Q: The target is a DUF6593 domain-containing protein from Serendipita vermifera MAFF 305830.

Target sequence: MSSIRLYFSNGSLCNTTISCDSLGIHYTVSKKSFTSPTVLTRWDSETNTNVFVGEFDRRPFKTHRIRIGEDGEWQVLTEFLHKGHGGALSKARSFEANNGIQYRWKMRNLTFVLTSAAEGDQEALIVYHQNAFSKEPSYLEVLNSSVISGLNNILLTFLIMEKKRRED

Starting minibinder sequence: ELNLDADDDDFDDDDDDEDPDARFRRLYRRFLRWADVDFRDGIRAMRRNGSSDAEIRRFVREFRREFERELRELIRLFRDR

The two are predicted to dock like this:
């Protein structure tokens, strides 16, 4: 079975789209200005509206914050996208997705890979493929379709992880 | 094989033992890297998407204006102490 691919329309993480046309998946990433939060929305074809997914604010001299869902309150980013006890020496972060499942982003072979956060689970569920200097688009390769139900928070956290990587 | 992802994470926002000048320099460097990443990604994306020179110049002007505003705010916070 071939994998599902979520394509970025360009190399920006501030003004781009993330989509898979065959599955009707369409997300938009926008940032109004240099100091504004980065906002993630999803196109909902059943209501013909853009649905707010979440936003984050990572200004370097402020506590980083995230807001999830239209009615969600701002919360401290590290409380949502957190290090585990053994993760103090790594860039790995865990979070609960909108489907109730705990996932983890970790660096493997110079790119981010999503796994389940369950103990001992190392199966790659998503792999990021960056094409920074080619005509080919960057994409997230979905290796397990179970993650589709959690894509809102998975994509929101990916943007944070990859922006941090690019700043390092 | 070594995990070379030593914690350089900027999610923690306070270090009570840090000298104020050292804290300013650290935050200033992070501000510069943060701005540089956004600027370069924006320009690269606009070029790949075929944005006109006029559109790119407008982006540069707006980015510079915001950058200068934030830099002045950072400097003000540390001069008042």
């Amino acid at each position: 079975m071939s994998s599902i691919r979520l394509y970025f329309s360009n190399g920006s993480l501030c003004n781009t789209t993330i989509s898979c046309d065959s599955l009707g998946i369409h997300y938009t990433v926008s940032k109004k200005s240099f100091t504004s939060p980065t906002v993630l929305t999803r196109w909902d074809s059943e209501t013909n509206t853009n649905v707010f997914v979440g936003e984050f604010d990572r200004r370097p001299f402020k506590t980083h914050r995230i807001r999830i869902g239209e009615d969600g309150e701002w919360q401290v980013l590290t409380e949502f996208l957190h290090k585990g006890h053994g993760g103090a020496l790594s860039k790995a972060r865990s979070f609960e997705a909108n489907n109730g499942i705990q996932y983890r982003w970790k660096m493997r072979n110079l790119t981010f890979v999503l796994t389940s956060a369950a103990e001992g689970d190392q199966e790659a569920l998503i792999v990021y493929h960056q094409n920074a200097f080619s005509k080919e688009p960057s994409y997230l390769e979905v290796l397990n379709s179970s993650v589709i139900s959690g894509l809102n928070n998975i994509l929101l956290t990916f943007l944070i992880m990859e922006k941090k990587r690019r700043e390092d | 094989e070594l995990n070379l992802d030593a914690d350089d994470d900027d999610f923690d926002d306070d270090d009570d033992d840090e000298d104020p000048d050292a804290r300013f320099r650290r935050l200033y460097r992070r501000f510069l890297r943060w701005a540089d990443v956004d600027f370069r990604d924006g320009i690269r994306a606009m070029r790949r998407n075929g944005s006109s020179d006029a559109e790119i110049r407008r982006f540069v002007r707006e980015f510079r204006r915001e950058f200068e505003r934030e830099l002045r705010e950072l400097i003000r916070l540390f001069r008042d102490r």

A: All structures and binding effects described here are predicted by computation, not measured in a laboratory.

Q: What do D7S, D8E, R30I and D38E do to the starting design?

A: Predicted affinity stays about the same, so the start remains the template. The binder's Ser7 loses the salt bridge to target Lys83, and Ile30 gives up a hydrogen bond to the backbone of target Pro60. The longer Glu38 keeps the bridge to target Lys163 and reaches target Phe34, but sits near the like-charged target Glu167. The pose shifts, and gains and losses may cancel.

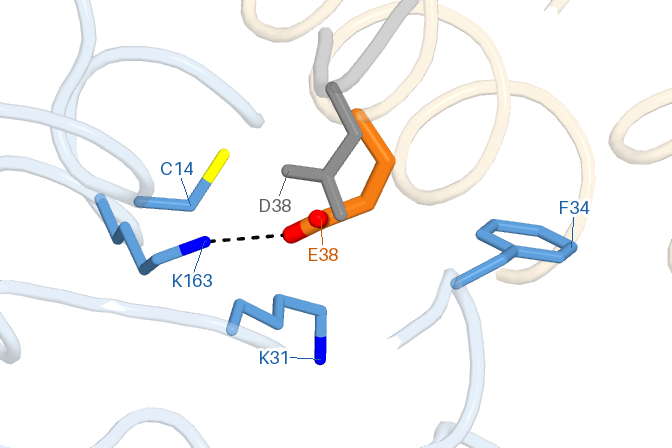
D38E near target Lys31, Phe34 and Lys163, with the old side chain gray, the new one orange and target residues blue. In every panel, a dashed line is a polar contact in that particular model; the description keeps to bonds found in a majority of the models.

Q: What about L2Y alone?

A: Binding is predicted to change little, and the edit is not kept. In the binder's opening loop, Leu2 has no lasting contact, whereas the larger, aromatic tyrosine lies against target Phe61 and Lys62. The binder shifts, however, and its Asp7 loses the salt bridge to target Lys83, possibly offsetting the new packing.

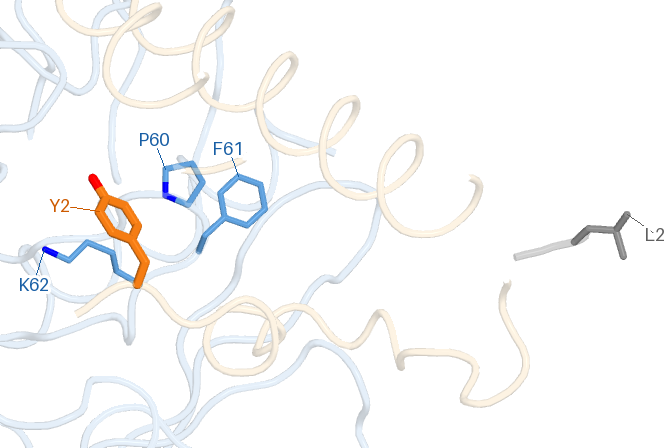
L2Y beside target Pro60, Phe61 and Lys62, with the old binder laid onto the new pose.

Q: The next step combines D10E, D13H, R33F and F63M. How does it fare?

A: It is predicted to bind worse and is dropped. No reliable pose emerges, so only the old contacts offer clues. In the binder's first helix, Arg33 hydrogen-bonds to the backbone of target Glu167 and Asp168, which a phenylalanine side chain cannot do. In the second helix, Phe63 rests on target Phe34. Changing either could be costly.

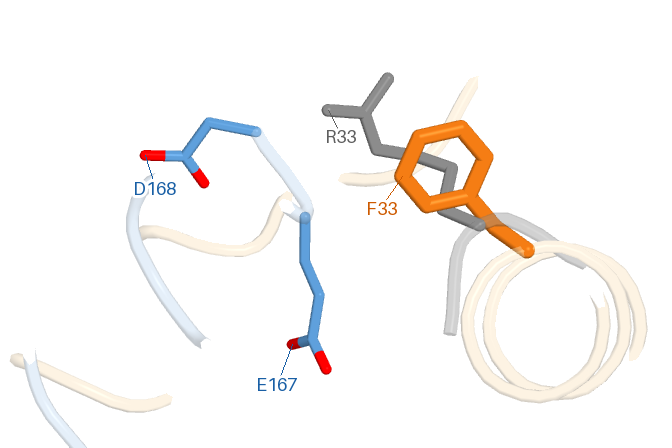
R33F with target Glu167 and Asp168.

Q: And N3R, D7F, D41L and E70Y?

A: Predicted affinity decreases, the placement is again uncertain, and the template stands. These edits remove the binder carboxylates that pair with target Lys83, from Asp7, and target Arg166, from Asp41. Hydrophobic side chains cannot replace those salt bridges, though no single edit can be blamed.

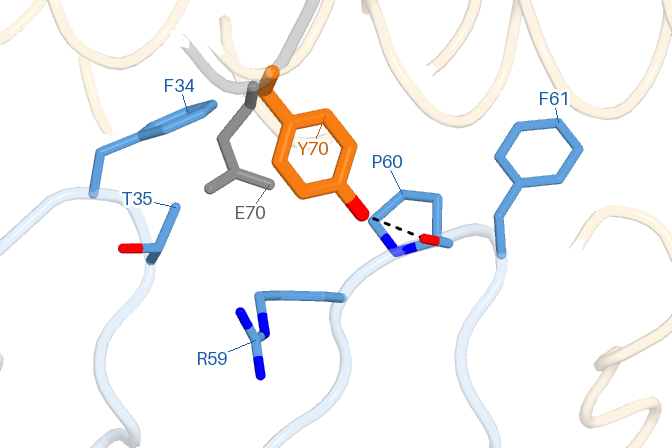
E70Y with target Phe34, Thr35, Arg59, Pro60 and Phe61.

Q: What happens when L2Y is paired with D41E?

A: The pair is predicted to stabilize the complex and becomes the template. In the first helix, Asp41 packs against target Ser12 and pairs with Arg166. Glutamate, one carbon longer, keeps both, adds a salt bridge to target Lys163 and hydrogen-bonds to the backbone of target Leu13. The pose shifts, with binder Tyr2 against target Phe61 and Lys62. Since L2Y alone is neutral, the extra reach of Glu41 probably makes the difference, perhaps together with the tyrosine.

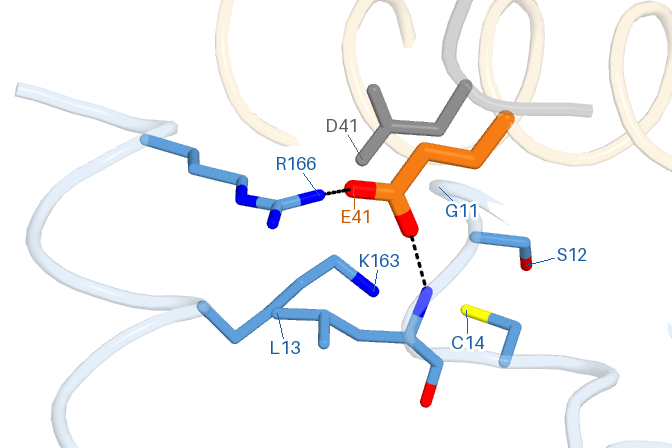
D41E among target Ser12, Leu13, Lys163 and Arg166.

Q: From there, what do E1Y and F11L do?

A: They leave predicted binding roughly level and are not adopted. The binder's Glu1 only grazes target Phe61 and Lys62, and neither Tyr1 nor either residue at position 11 holds a contact. A backbone hydrogen bond between binder Asn3 and target Phe61 disappears at little apparent cost.

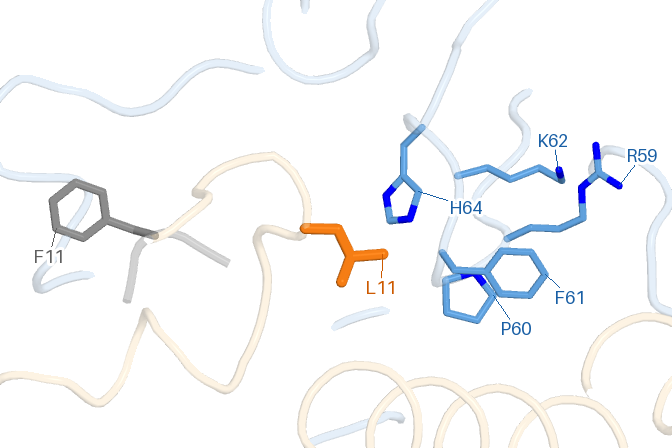
F11L with target Arg59 to Lys62 and His64, the old binder laid onto the new pose.

Q: What about F11L, D12M, D38S and F67L together?

A: This set is predicted to diminish binding sharply and is discarded. Without a trustworthy pose, the cause is uncertain. The binder's Asp38 pairs with target Lys31 and Lys163, and a short, neutral serine cannot form those salt bridges. F67L might also disturb the packing of the binder's own helices.

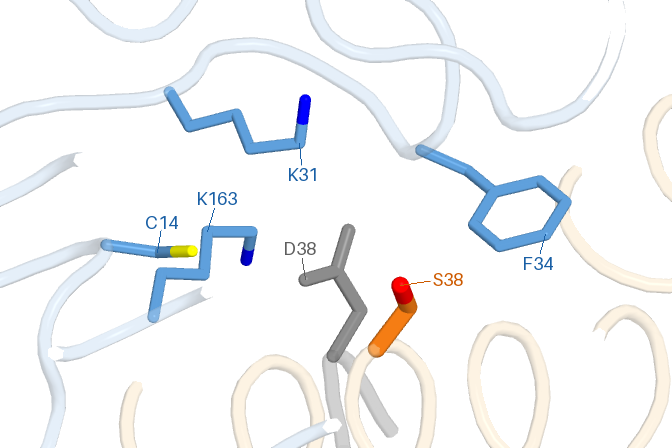
D38S with target Cys14, Lys31, Phe34 and Lys163.

Q: How do F11V and E41Q compare with the template?

A: The design is predicted to bind worse, so neither is kept. Glutamine matches glutamate in length but lacks its charge. The binder's Gln41 loses the salt bridges to target Lys163 and Arg166 and the hydrogen bond to Leu13, and only brushes the site. Position 11 has no stable contact before or after, so the missing charge is the likelier cause.

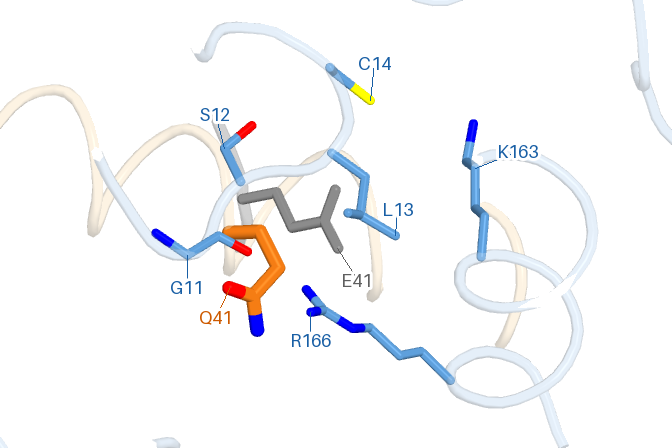
E41Q among target Ser12, Leu13, Lys163 and Arg166.

Q: What follows from F63M and F67A?

A: They are predicted to destabilize the complex, and the template is unchanged. Both new side chains in the second helix touch target Phe34, so local contacts do not explain the decline. Removing both rings may loosen the binder's support around that residue. Farther away, binder Glu41 loses its bridge to target Lys163.

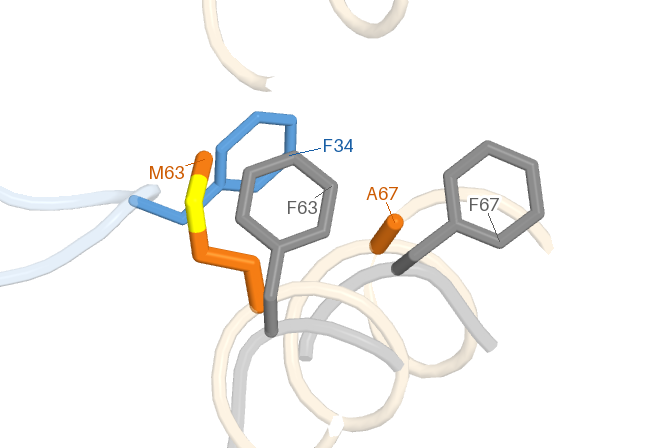
F63M and F67A beside target Phe34.

Q: And R44E on its own?

A: Predicted affinity increases, and this becomes the template. In the first helix, Arg44 makes no persistent contact, while glutamate packs against target Gly11 and hydrogen-bonds to its backbone. A carboxylate can accept a bond from a backbone amide, and may also suit a region near target Lys163 and Arg166 better than arginine does. The gain comes despite lost contacts elsewhere, including binder Asp38's bridge to target Lys31.

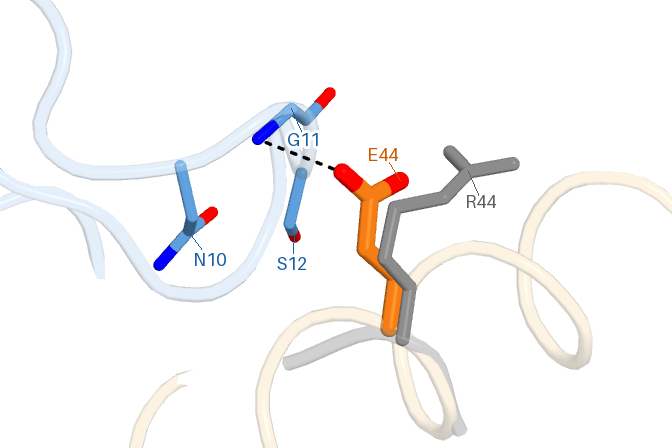
R44E beside target Asn10, Gly11 and Ser12.

Q: What do W34A and R48F do?

A: Together they are predicted to boost binding, and both are carried forward. The binder's Trp34 touches target Phe34, Arg59, Pro60 and Glu167, while alanine keeps only Glu167. Farther along the helix, Phe48 covers target Ser9 as well as the Asn10 that arginine touches. The ring may sit well on that loop, or losing the bulky tryptophan may ease the fit, but their shares cannot be separated.

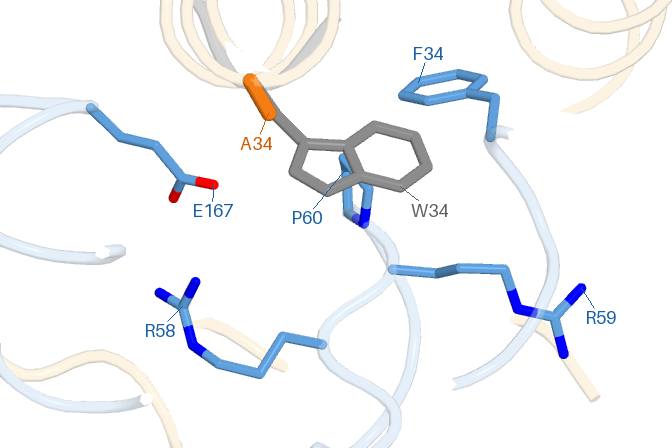
W34A with target Phe34, Arg59, Pro60 and Glu167.

Q: How about G42Q, F63H, E70L and E73I?

A: The design is predicted to bind better and becomes the template. In the second helix, Leu70 keeps glutamate's contacts with target Phe34 and Thr35 and extends to Pro60 and Phe61, a largely nonpolar patch that should suit leucine. The binder's Gln42 reaches target Cys14, where glycine has no side chain to offer. Its His63 keeps a ring against target Phe34, and position 73 stays off the interface. The added packing plausibly helps, though no edit is isolated.

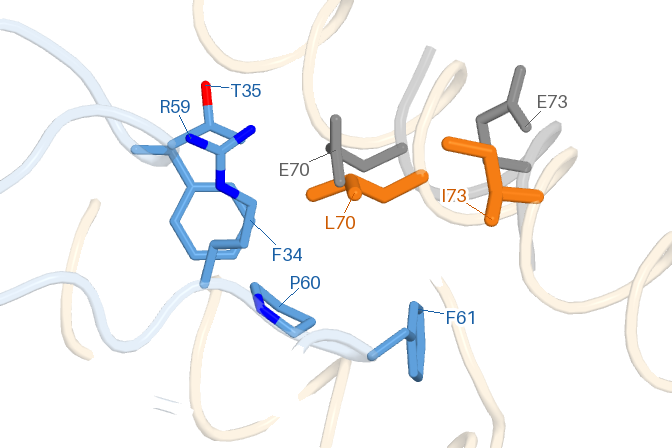
E70L and E73I with target Phe34, Thr35, Pro60 and Phe61.

Q: What is the effect of D9E and F24A?

A: Predicted affinity hardly moves, and the template stays. The binder's Glu9 keeps aspartate's salt bridge to target Lys164 and adds one to Arg58, while position 24 makes no firm contact either way. An exposed bridge from a loop may be worth little, or the smaller Ala24 may offset it.

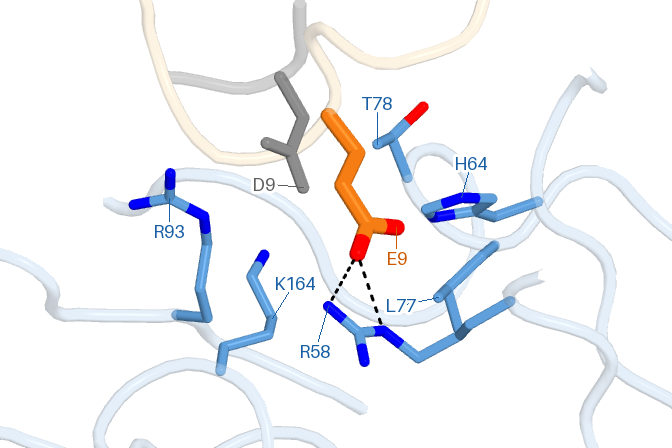
D9E with target Arg58, Arg93 and Lys164.

Q: And D7F with F11G?

A: No real change in binding is predicted, so both are left out. The binder's Asp7 hydrogen-bonds to the backbone of target Phe61, whereas phenylalanine packs against target Pro60 and Phe61, apparently an even trade. Gly11 gives up only a glancing contact with target Lys83.

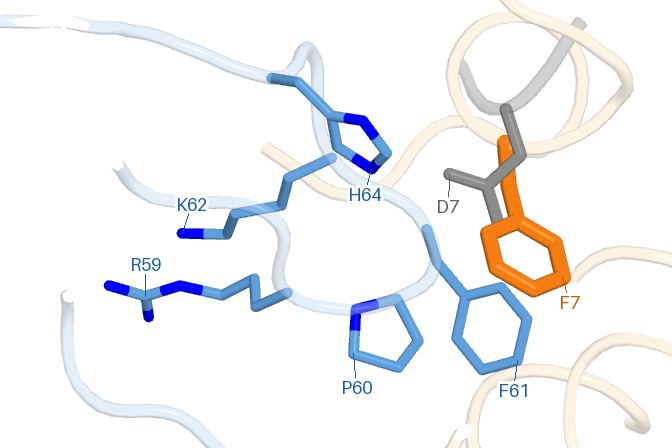
D7F beside target Pro60, Phe61 and Lys62.

Q: What comes of R33M and L70K?

A: Predicted affinity decreases greatly, and the edits are rejected. The binder's Lys70 keeps only target Thr35, leaving Phe34, Pro60 and Phe61, probably because a charged tip suits that nonpolar patch poorly. Its Met33 loses arginine's hydrogen bond to the backbone of target Arg166 and scarcely reaches Glu167. Either loss could contribute.

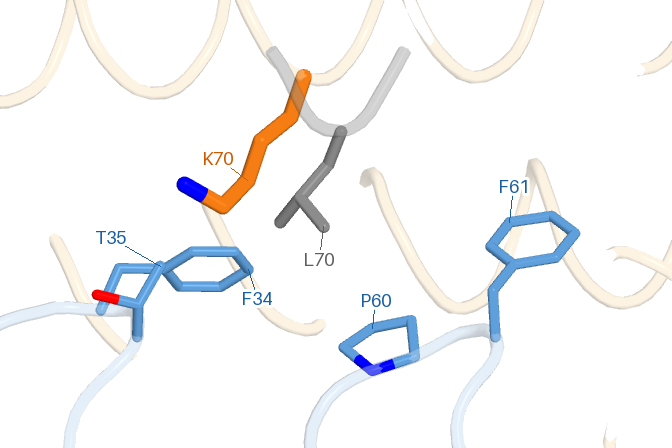
L70K with target Phe34, Thr35, Pro60 and Phe61.

Q: What if D7F comes with F39L?

A: The complex is predicted to be about as stable, and the template holds. The binder's Phe7 again swaps a hydrogen bond for packing on target Pro60 and Phe61, and position 39 has no regular contact before or after. Elsewhere, binder Asp38 regains its bridge to target Lys163, while binder Glu1 loses one to target Lys62.

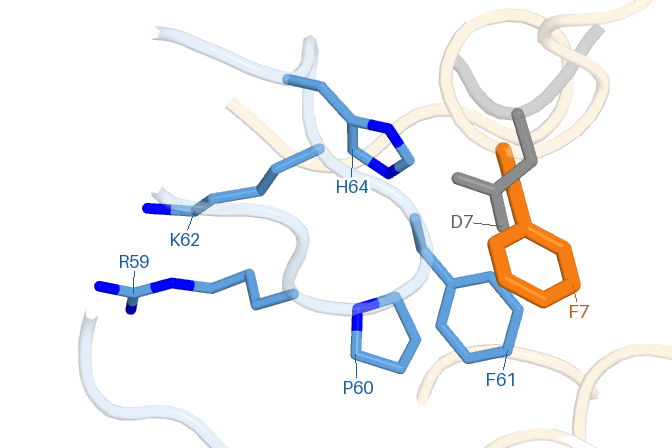
D7F near target Arg59, Pro60 and Phe61.

Q: How does the design fare with A6Q, D9E, F31Y and F48Q?

A: It is predicted to bind far worse and is set aside. The binder's Gln48 loses the ring's contact with target Ser9, and Glu9 here loses the bridge to target Lys164. Its Gln6 adds a hydrogen bond to target Thr63, while Tyr31 still touches target Phe34, Pro60 and Phe61, though it may bury a hydroxyl there. D9E is tolerated alongside F24A, which casts suspicion on the other edits without singling one out.

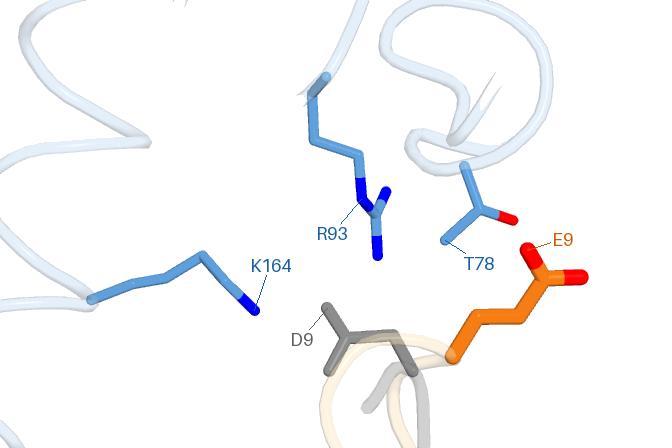
D9E with target Thr78, Arg93 and Lys164.

Q: And F31L alone?

A: Predicted binding is essentially unchanged, and the template keeps its phenylalanine. The binder's Leu31 touches the same target Phe34, Pro60 and Phe61, although its Leu70 slips off Phe61. This suggests that position 31 can do its job with nonpolar bulk, aromatic or not.

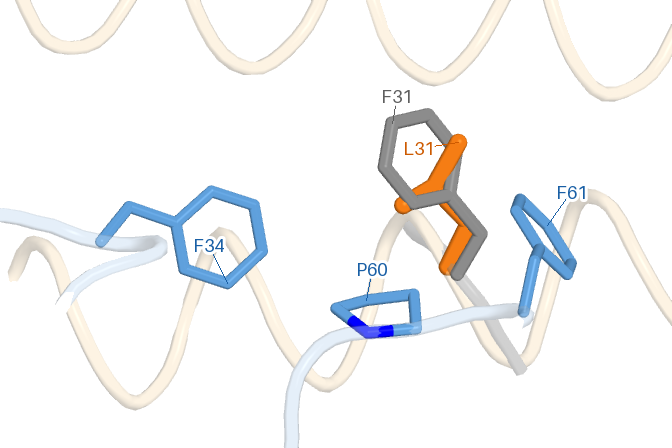
F31L against target Phe34, Pro60 and Phe61.

Q: Which design is best overall?

A: It is the template carrying L2Y, W34A, D41E, G42Q, R44E, R48F, F63H, E70L and E73I. It is predicted to bind far better than the start, and its interface is modelled with confidence.

Final sequence: EYNLDADDDDFDDDDDDEDPDARFRRLYRRFLRAADVDFREQIEAMRFNGSSDAEIRRFVREHRREFERLLRILIRLFRDR

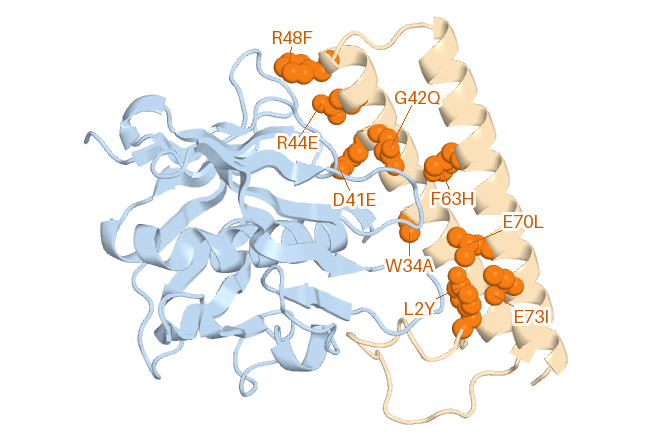
The whole final complex, with the target pale blue, the binder pale orange and side chains that differ from the start as orange spheres.

Q: What does this target want from a binder?

A: The predictions favor acidic side chains along the first helix. The clearest cases are binder Glu41, long enough to reach target Lys163 and Arg166, and Glu44, which bonds to the backbone of target Gly11. Binder Asp38 adds a bridge to target Lys31.

They also favor nonpolar cover for target Phe34, Pro60 and Phe61, from binder Leu70 and a phenylalanine or leucine at 31. With less certainty, since these positions change in groups, they favor a ring at binder position 48 against target Ser9 and Asn10, Gln42 against target Cys14, and Arg33 for its bond to the target backbone. Binder position 34 can be small, and extra contacts from the opening loop bring little by themselves.

The changes to avoid, each seen only alongside other edits, are neutralizing binder position 38 or 41, placing lysine at 70, replacing Arg33 with a hydrophobic residue, swapping Phe48 for glutamine, and removing the rings at 63 and 67 together.